# Nanobody design against a Capnocytophaga YopX domain protein

The target was a YopX protein domain-containing protein from Capnocytophaga.

Target sequence: MKPIDSRIKVDIDNDRIVDNDVVKLSREDFVIDYSGKKITLKEGMYVYLYTDDTDDKGDPSFIFSEGIVIKNPYGALTLFKWFCKLKGEIVYVNKNGEIW

Starting nanobody, numbered sequentially: QVQLVESGGGVVQPGRSLRLSCAASGFTFSTYLLGWYRQAPGKQRELVARIFPGGSLKNYADSVKGRFTISRDNSKNTMYLQMNSLKPEDTAVYYCAAAGARTRLGEYDYWGQGTQVTVSS

Computed backbone of the complex, before any changes:
């Protein structure tokens, strides 16, 4: 399982991960990962993602996902250039990166 | 061992409300992704709402957004679906489902038997 340091922040709340699993990545040709490193986006690139969450006790947690970078599939309806088609697994981890 | 049991379904008039419950046992409820799905006759089963283990991240189908509210009470091992402003199009069998902390989207470890909701005048 990839550590959070190399993961890209995405929002999976509402409408973005409902069985069709395409999430927004960037309006630019790059993103910044958790560690602050710049990643240049390219179609077909496999990327690792995270979303901030809180557990049932109110402590920080993360939802890890992953997938393939695709170009904007919606045309002029959005200013986002890059999206991710989610693949593989969804994993819930605590603040220490351990699976719940 | 593992059980998911839906309740709260029924026949109601358009514009009314229902609250569905999903009582769970046999697994660690608080660490599971939970969802409500529905299936109308002749249609594919579709996601209605999904709630992540933390309880604050939720997904809704466009057709129910603003009318339905998913929630969970980890102390009671129960998930809920508050269904307001019901329409005839909401008529279906409603299923609860649960997936562990490591899963593929759309793949659930456990499913309930379903509860019928019928909205008609």
């Amino acid at each position: 399982m990839k550590p959070i340091d190399s993961r890209i922040k995405v929002d999976i709340d509402n409408d973005r991960i409902v069985d069709n699993d395409v999430v927004k990545l960037s309006r630019e040709d790059f993103v910044i990962d958790y560690s602050g490193k710049k990643i240049t986006l390219k179609e077909g690139m496999y990327v690792y993602l995270y979303t901030d969450d809180t557990d049932d006790k109110g402590d920080p947690s993360f939802i890890f996902s992953e997938g393939i970078v695709i170009k904007n599939p919606y045309g002029a309806l959005t200013l986002f250039k890059w999206f991710c088609k989610l693949k593989g697994e969804i994993v819930y981890v605590n603040k220490n990166g351990e699976i719940w | 061992q593992v059980q998911l049991v839906e309740s709260g379904g029924g026949v109601v008039q358009p514009g009314r409300s229902l609250r569905l419950s999903c009582a769970a046992s046999g697994f660690t409820f608080s660490t599971y992704l939970l969802g409500w799905y529905r299936q109308a006759p002749g249609k594919q089963r579709e996601l209605v709402a999904r709630i992540f283990p933390g309880g604050s991240l939720k997904n809704y189908a466009d057709s129910v957004k603003g009318r339905f509210t998913i929630s969970r009470d980890n102390s009671k091992n129960t998930m809920y679906l508050q269904m307001n402003s019901l329409k005839p199009e909401d008529t279906a069998v409603y299923y609860c489902a649960a997936a562990g902390a490591r899963t593929r989207l759309g793949e659930y470890d456990y499913w309930g038997q379903g509860t019928q909701v019928t909205v008609s005048s």

All structures and effects on binding came from prediction, so they are plausible estimates and not measurements.

## 1. Positions 30 and 57

Arginine in place of the binder's Ser30 and histidine in place of Leu57 were predicted to strengthen binding greatly over the starting design. In CDR1, serine had only grazed target Asp56, whereas arginine formed a salt bridge with it. In CDR2, histidine kept leucine's contacts with target Asp13 and Asp53, added Ile12, Thr51 and Ile63, and hydrogen-bonded to Asp13 and the Asp52 backbone. Both residues plausibly suited this acidic surface, and both were carried forward.

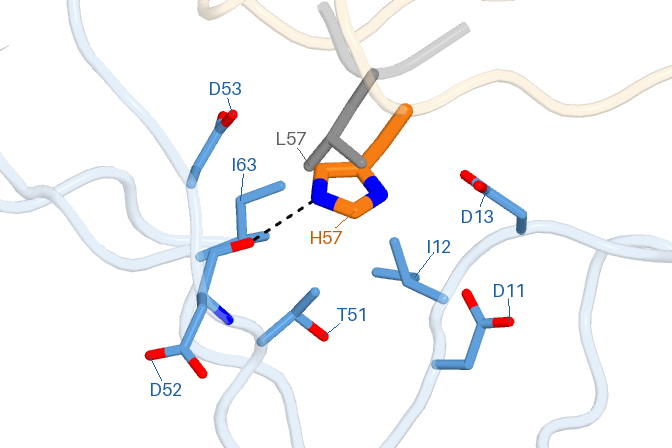
Histidine (orange) in place of Leu57 (gray), with target residues (blue) including Asp13, Asp52 and Asp53. Only one of the repeated predictions is pictured each time, with dashes for its possible hydrogen bonds; the text goes by what most predictions agree on, which may be fewer bonds.

## 2. Positions 33 and 50

Tyrosine in place of the binder's Leu33 and lysine in place of Arg50 were predicted to weaken binding sharply. Leu33 had lacked a steady target contact, while Arg50 had formed a salt bridge with target Asp21 and a hydrogen bond to the backbone of target Asn20. The variant could not be placed reliably, leaving the cause unclear.

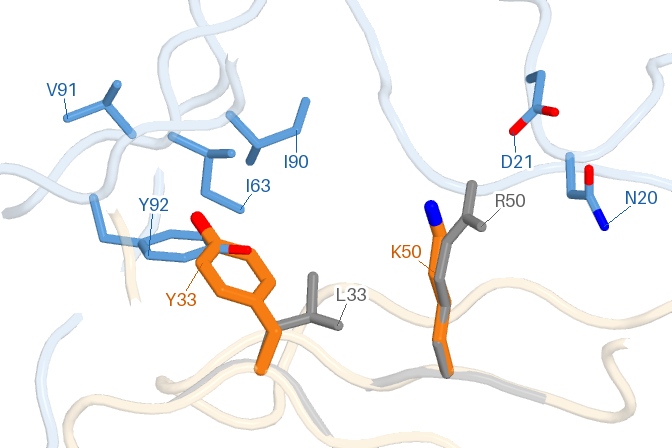
Lysine in place of Arg50 and tyrosine in place of Leu33, overlaid on the earlier pose with target Asn20, Asp21 and Tyr92.

## 3. Positions 56 and 103

With arginine in place of the binder's Ser56 and tyrosine in place of Thr103, predicted binding strengthened. Serine had scarcely reached the target, but arginine formed a salt bridge with its Asp53 and a hydrogen bond to its Thr54 backbone. In CDR3, tyrosine retained the backbone hydrogen bond to target Ile90 and added packing against that hydrophobic strand residue. This became the best design so far.

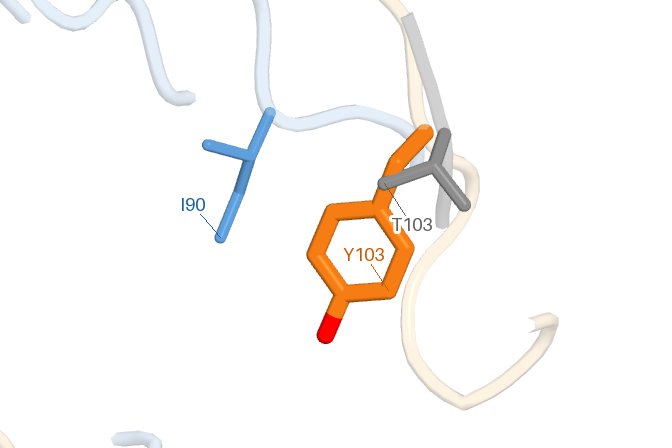
Tyrosine in place of Thr103, beside target Ile90.

## 4. Positions 50 and 59

Histidine in place of Arg50 and serine in place of Asn59, both in CDR2, were predicted to weaken binding greatly. The salt bridge to target Asp21 and the hydrogen bond to the target's Ile12 backbone disappeared, probably because both replacements were too short.

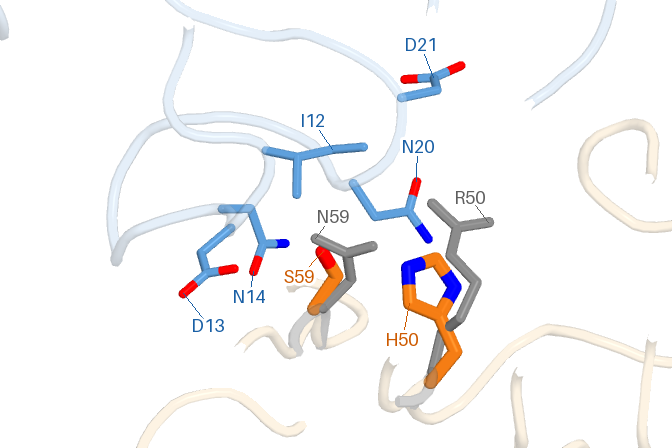
Serine in place of Asn59 and histidine in place of Arg50, with target Ile12 and Asp21.

## 5. Positions 31 and 105

With proline in place of the binder's Thr31 and arginine in place of Leu105, predicted binding weakened sharply. Proline largely lost the contact with target Trp100. Leucine had rested against target Leu86, Lys87 and Ile90, with a backbone hydrogen bond to Gly88. Arginine exchanged these for a salt bridge to target Asp21, close to the potentially repulsive Lys85.

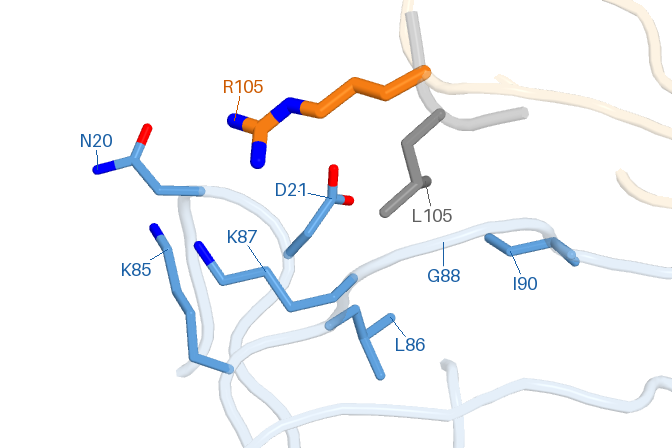
Arginine in place of Leu105, with target Asp21, Lys85 and Ile90.

## 6. Positions 31 and 105

Glutamine in place of the binder's Thr31 and tyrosine in place of Leu105 were predicted to weaken binding. Glutamine still touched target Trp100. Tyrosine kept target Ile90 and Gly88 but left Leu86 and Lys87 for Asp21, which lost its salt bridge to binder Arg50. The ring may have been too bulky here.

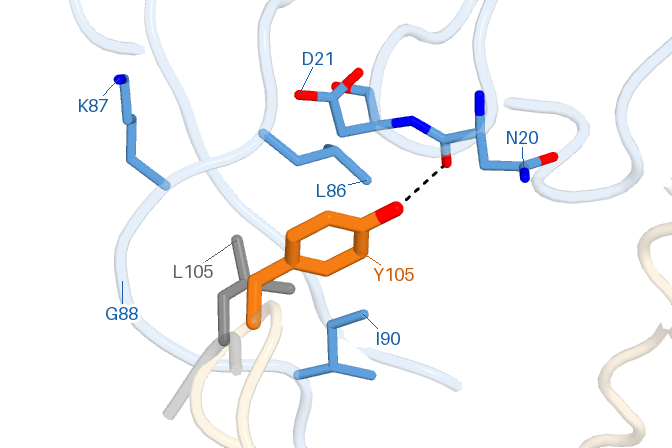
Tyrosine in place of Leu105, with target Asp21, Leu86 and Ile90.

## 7. Positions 103 and 104

In CDR3, isoleucine in place of Tyr103 and glycine in place of Arg104 made predicted binding much weaker. Isoleucine preserved the backbone bond to target Ile90 but lost the packing. Binder position 104 made little contact either way, although glycine may have loosened the loop.

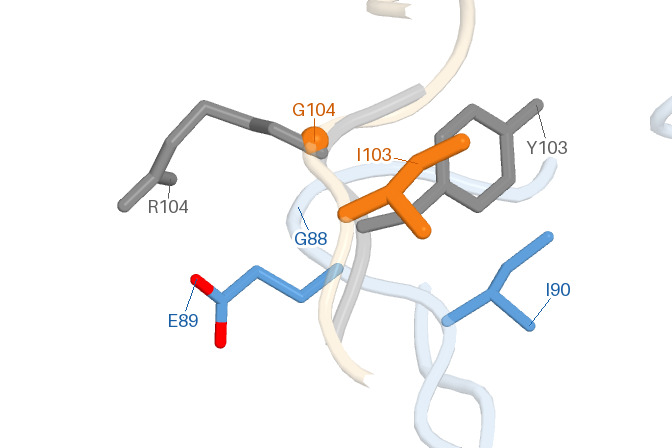
Isoleucine in place of Tyr103 and glycine in place of Arg104, with target Gly88, Glu89 and Ile90.

## 8. Positions 56 and 103

Glutamine in place of the binder's Arg56 and phenylalanine in place of Tyr103 were expected to weaken binding. Neutral glutamine hydrogen-bonded to target Thr54 but gave up the Asp53 salt bridge. Phenylalanine kept tyrosine's contacts with target Ile90, though losing the hydroxyl could also have mattered.

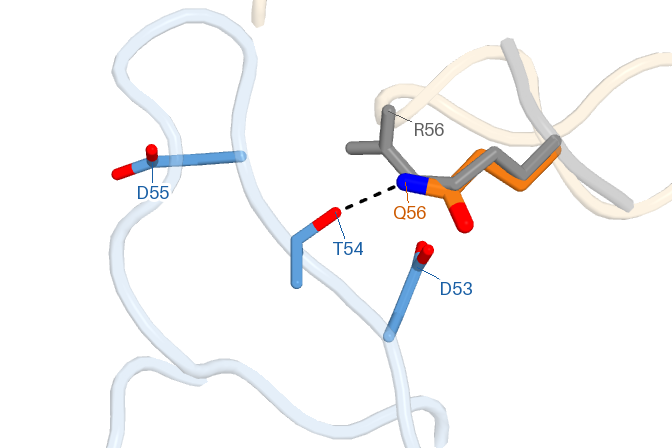
Glutamine in place of Arg56, with target Asp53 and Thr54.

## 9. Positions 54 and 105

Tyrosine in place of both Gly54 and Leu105 of the binder was predicted to weaken binding. Tyr54 reached target Asp55, Asp56 and Tyr92, where glycine had made little contact. Tyr105 again abandoned target Leu86 and Lys87, which may have outweighed the added packing.

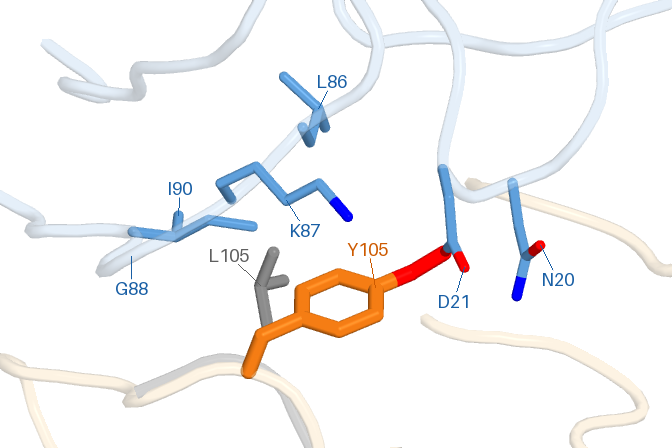
Tyrosine in place of Leu105, with target Asp21, Leu86 and Lys87.

## 10. Positions 56 and 104

Serine in place of the binder's Arg56 and lysine in place of Arg104 left predicted binding about unchanged. Serine replaced the salt bridge to target Asp53 with a hydrogen bond, and lysine remained peripheral. This suggested that the bridge was dispensable and that binder Tyr103 had mattered more in design 3, which remained the best design so far.

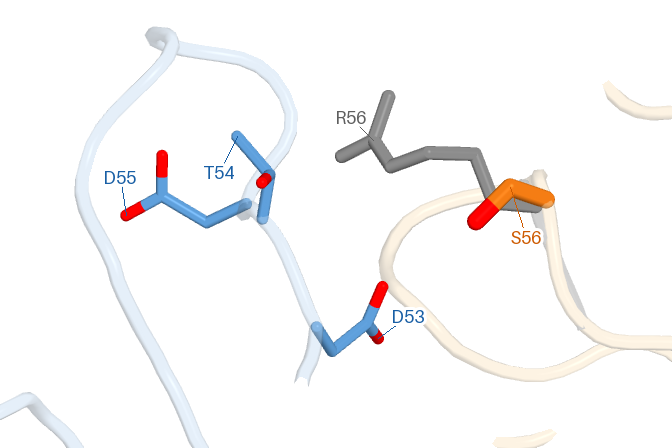
Serine in place of Arg56, with target Asp53 and Thr54.

## 11. Positions 52 and 103

Asparagine in place of the binder's Phe52 and alanine in place of Tyr103 were predicted to weaken binding severely. No dependable bound structure emerged. The two rings had together covered target Ile12, Ile63 and Ile90, a hydrophobic patch that small or polar residues probably could not hold.

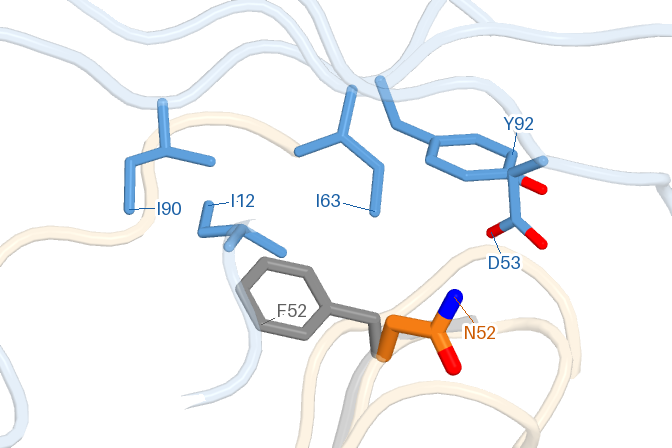
Asparagine in place of Phe52, overlaid on the earlier pose with target Ile12, Ile63 and Ile90.

## 12. Positions 53 and 102

Lysine in place of the binder's Pro53 and serine in place of Arg102 greatly weakened predicted binding. Lysine kept proline's contacts with target Tyr92 and Trp100 and added hydrogen bonds. Serine hydrogen-bonded to target Glu89 but lost the salt bridge there and the packing against Val91 and Ile99, a plausible source of the decline.

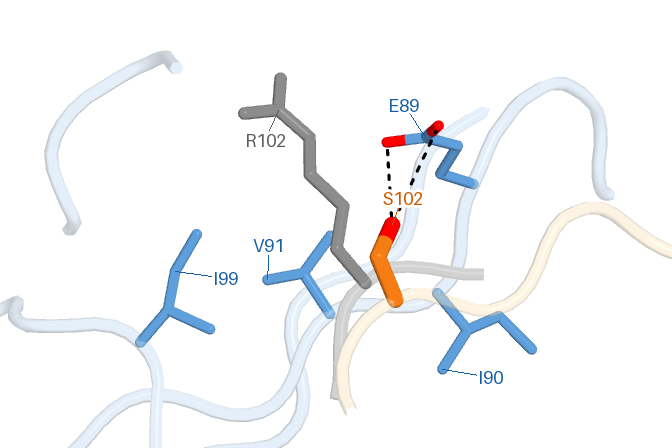
Serine in place of Arg102, with target Glu89, Val91 and Ile99.

## 13. Positions 31 and 103

With serine in place of the binder's Thr31 and phenylalanine in place of Tyr103, binding was predicted to weaken. Their respective contacts with target Trp100 and Ile90 persisted, offering no clear explanation. Both designs carrying Phe103 fared worse, hinting that the hydroxyl helped, but neither isolated that mutation.

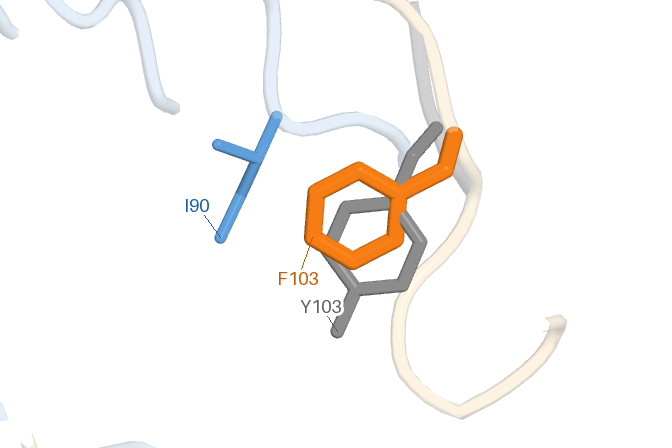
Phenylalanine in place of Tyr103, beside target Ile90.

## 14. Positions 52 and 105

Methionine in place of the binder's Phe52 and valine in place of Leu105 were predicted to weaken binding greatly. Methionine touched the same three target isoleucines, though perhaps less snugly than a rigid ring. The shorter valine kept target Gly88 and Ile90 but no longer reached Leu86 or Lys87.

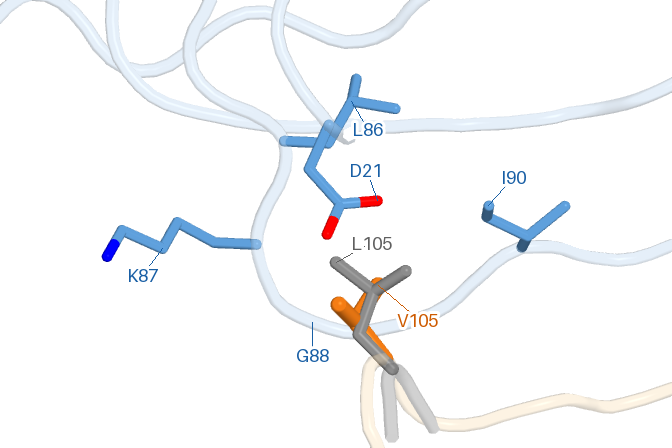
Valine in place of Leu105, with target Leu86, Lys87 and Ile90.

## 15. Positions 52 and 53

Tyrosine in place of Phe52 and tryptophan in place of Pro53, both in CDR2, were predicted to strengthen binding. Tyrosine retained the three target isoleucines. Tryptophan kept target Tyr92 and traded Trp100 for Ile63, Ile90 and Val91, probably burying more hydrophobic surface. The binder's Gly54 backbone also gained a hydrogen bond to target Asp53. Both mutations entered the best design so far.

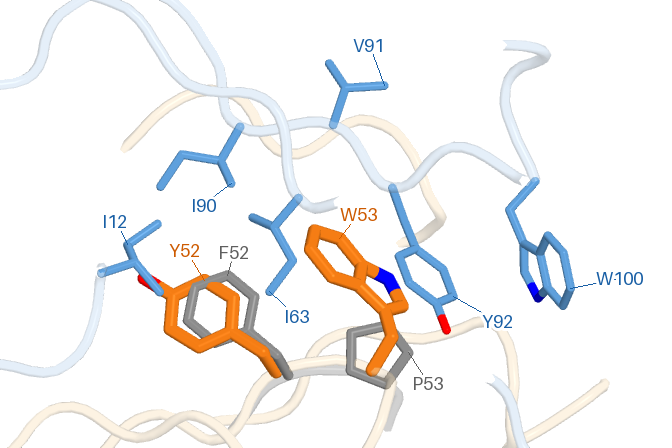
Tyrosine in place of Phe52 and tryptophan in place of Pro53, with target Ile63, Ile90 and Tyr92.

## 16. Positions 53 and 57

Proline in place of the binder's Trp53 and leucine in place of His57 made predicted binding much weaker. Proline withdrew from target Ile63, Ile90 and Val91, while leucine could not supply histidine's hydrogen bonds to target Asp13 and Asp52. Either loss could have contributed.

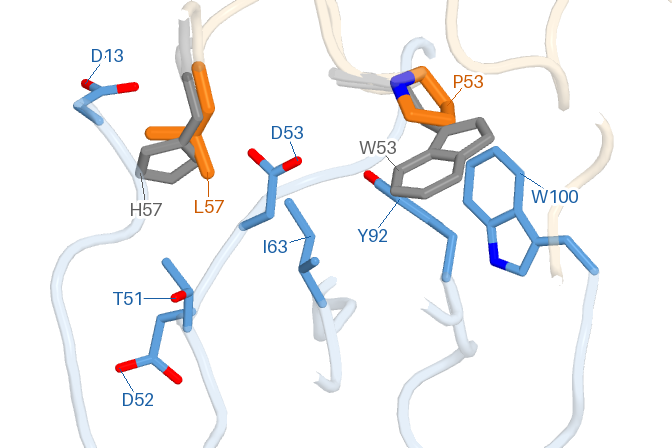
Leucine in place of His57 and proline in place of Trp53, with target Asp13, Asp52, Ile63 and Tyr92.

## 17. Positions 52 and 102

Proline in place of the binder's Tyr52 and lysine in place of Arg102 were predicted to weaken binding sharply. Tyrosine had covered the target's isoleucine patch, and arginine had paired with its Glu89. Proline may have distorted CDR2, but the variant's placement was too uncertain to show new contacts.

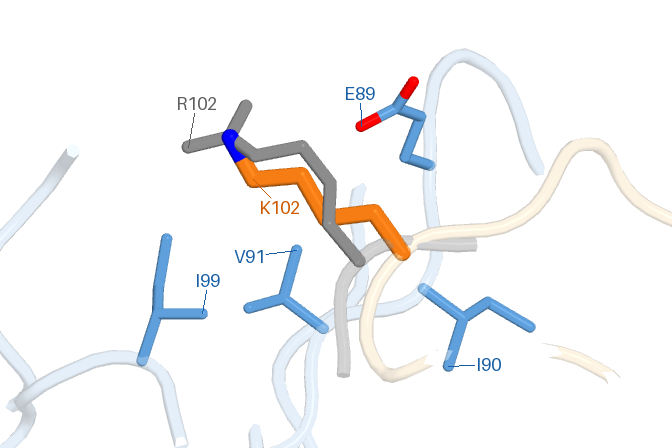
Lysine in place of Arg102, with target Glu89 and Val91.

## What the predictions favored

Design 15 was the best overall, with a confidently modelled interface and far stronger predicted binding than the start. It carried Arg30, Tyr52, Trp53, Arg56, His57 and Tyr103.

Final sequence: QVQLVESGGGVVQPGRSLRLSCAASGFTFRTYLLGWYRQAPGKQRELVARIYWGGRHKNYADSVKGRFTISRDNSKNTMYLQMNSLKPEDTAVYYCAAAGARYRLGEYDYWGQGTQVTVSS

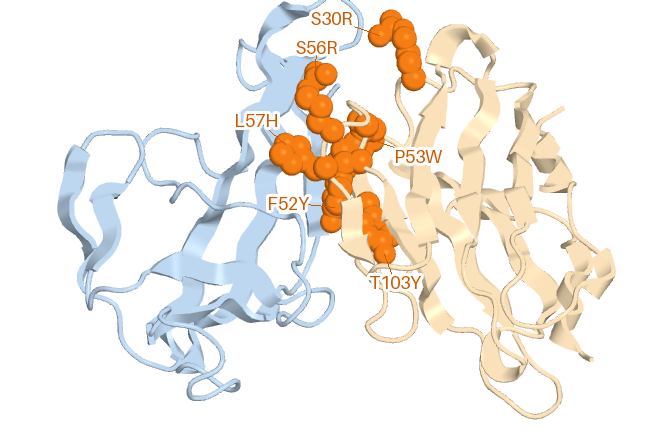
The final complex, with the target pale blue, the binder pale orange and the mutated side chains as orange spheres.

The predictions favored aromatic residues at binder positions 52, 53 and 103 over the hydrophobic patch formed by target Ile12, Ile63 and Ile90. CDR3 backbone bonds from positions 101, 103 and 105 held target Tyr92, Ile90 and Gly88, with leucine the preferred side chain at 105.

Around that patch, the acidic surface favored positive charges and hydrogen-bond donors. Binder Arg30, Arg50 and Arg102 paired with target Asp56, Asp21 and Glu89, while binder His57 and Asn59 supplied hydrogen bonds. Binder position 56 appeared to accept serine as well as arginine.

Because mutations came in pairs, these individual preferences remained inferences. The predictions argued against removing the binder's rings at 52, 53 or 103, replacing its Leu105 with a shorter, bulkier or charged residue, and giving up its polar contacts at 50, 57, 59 or 102.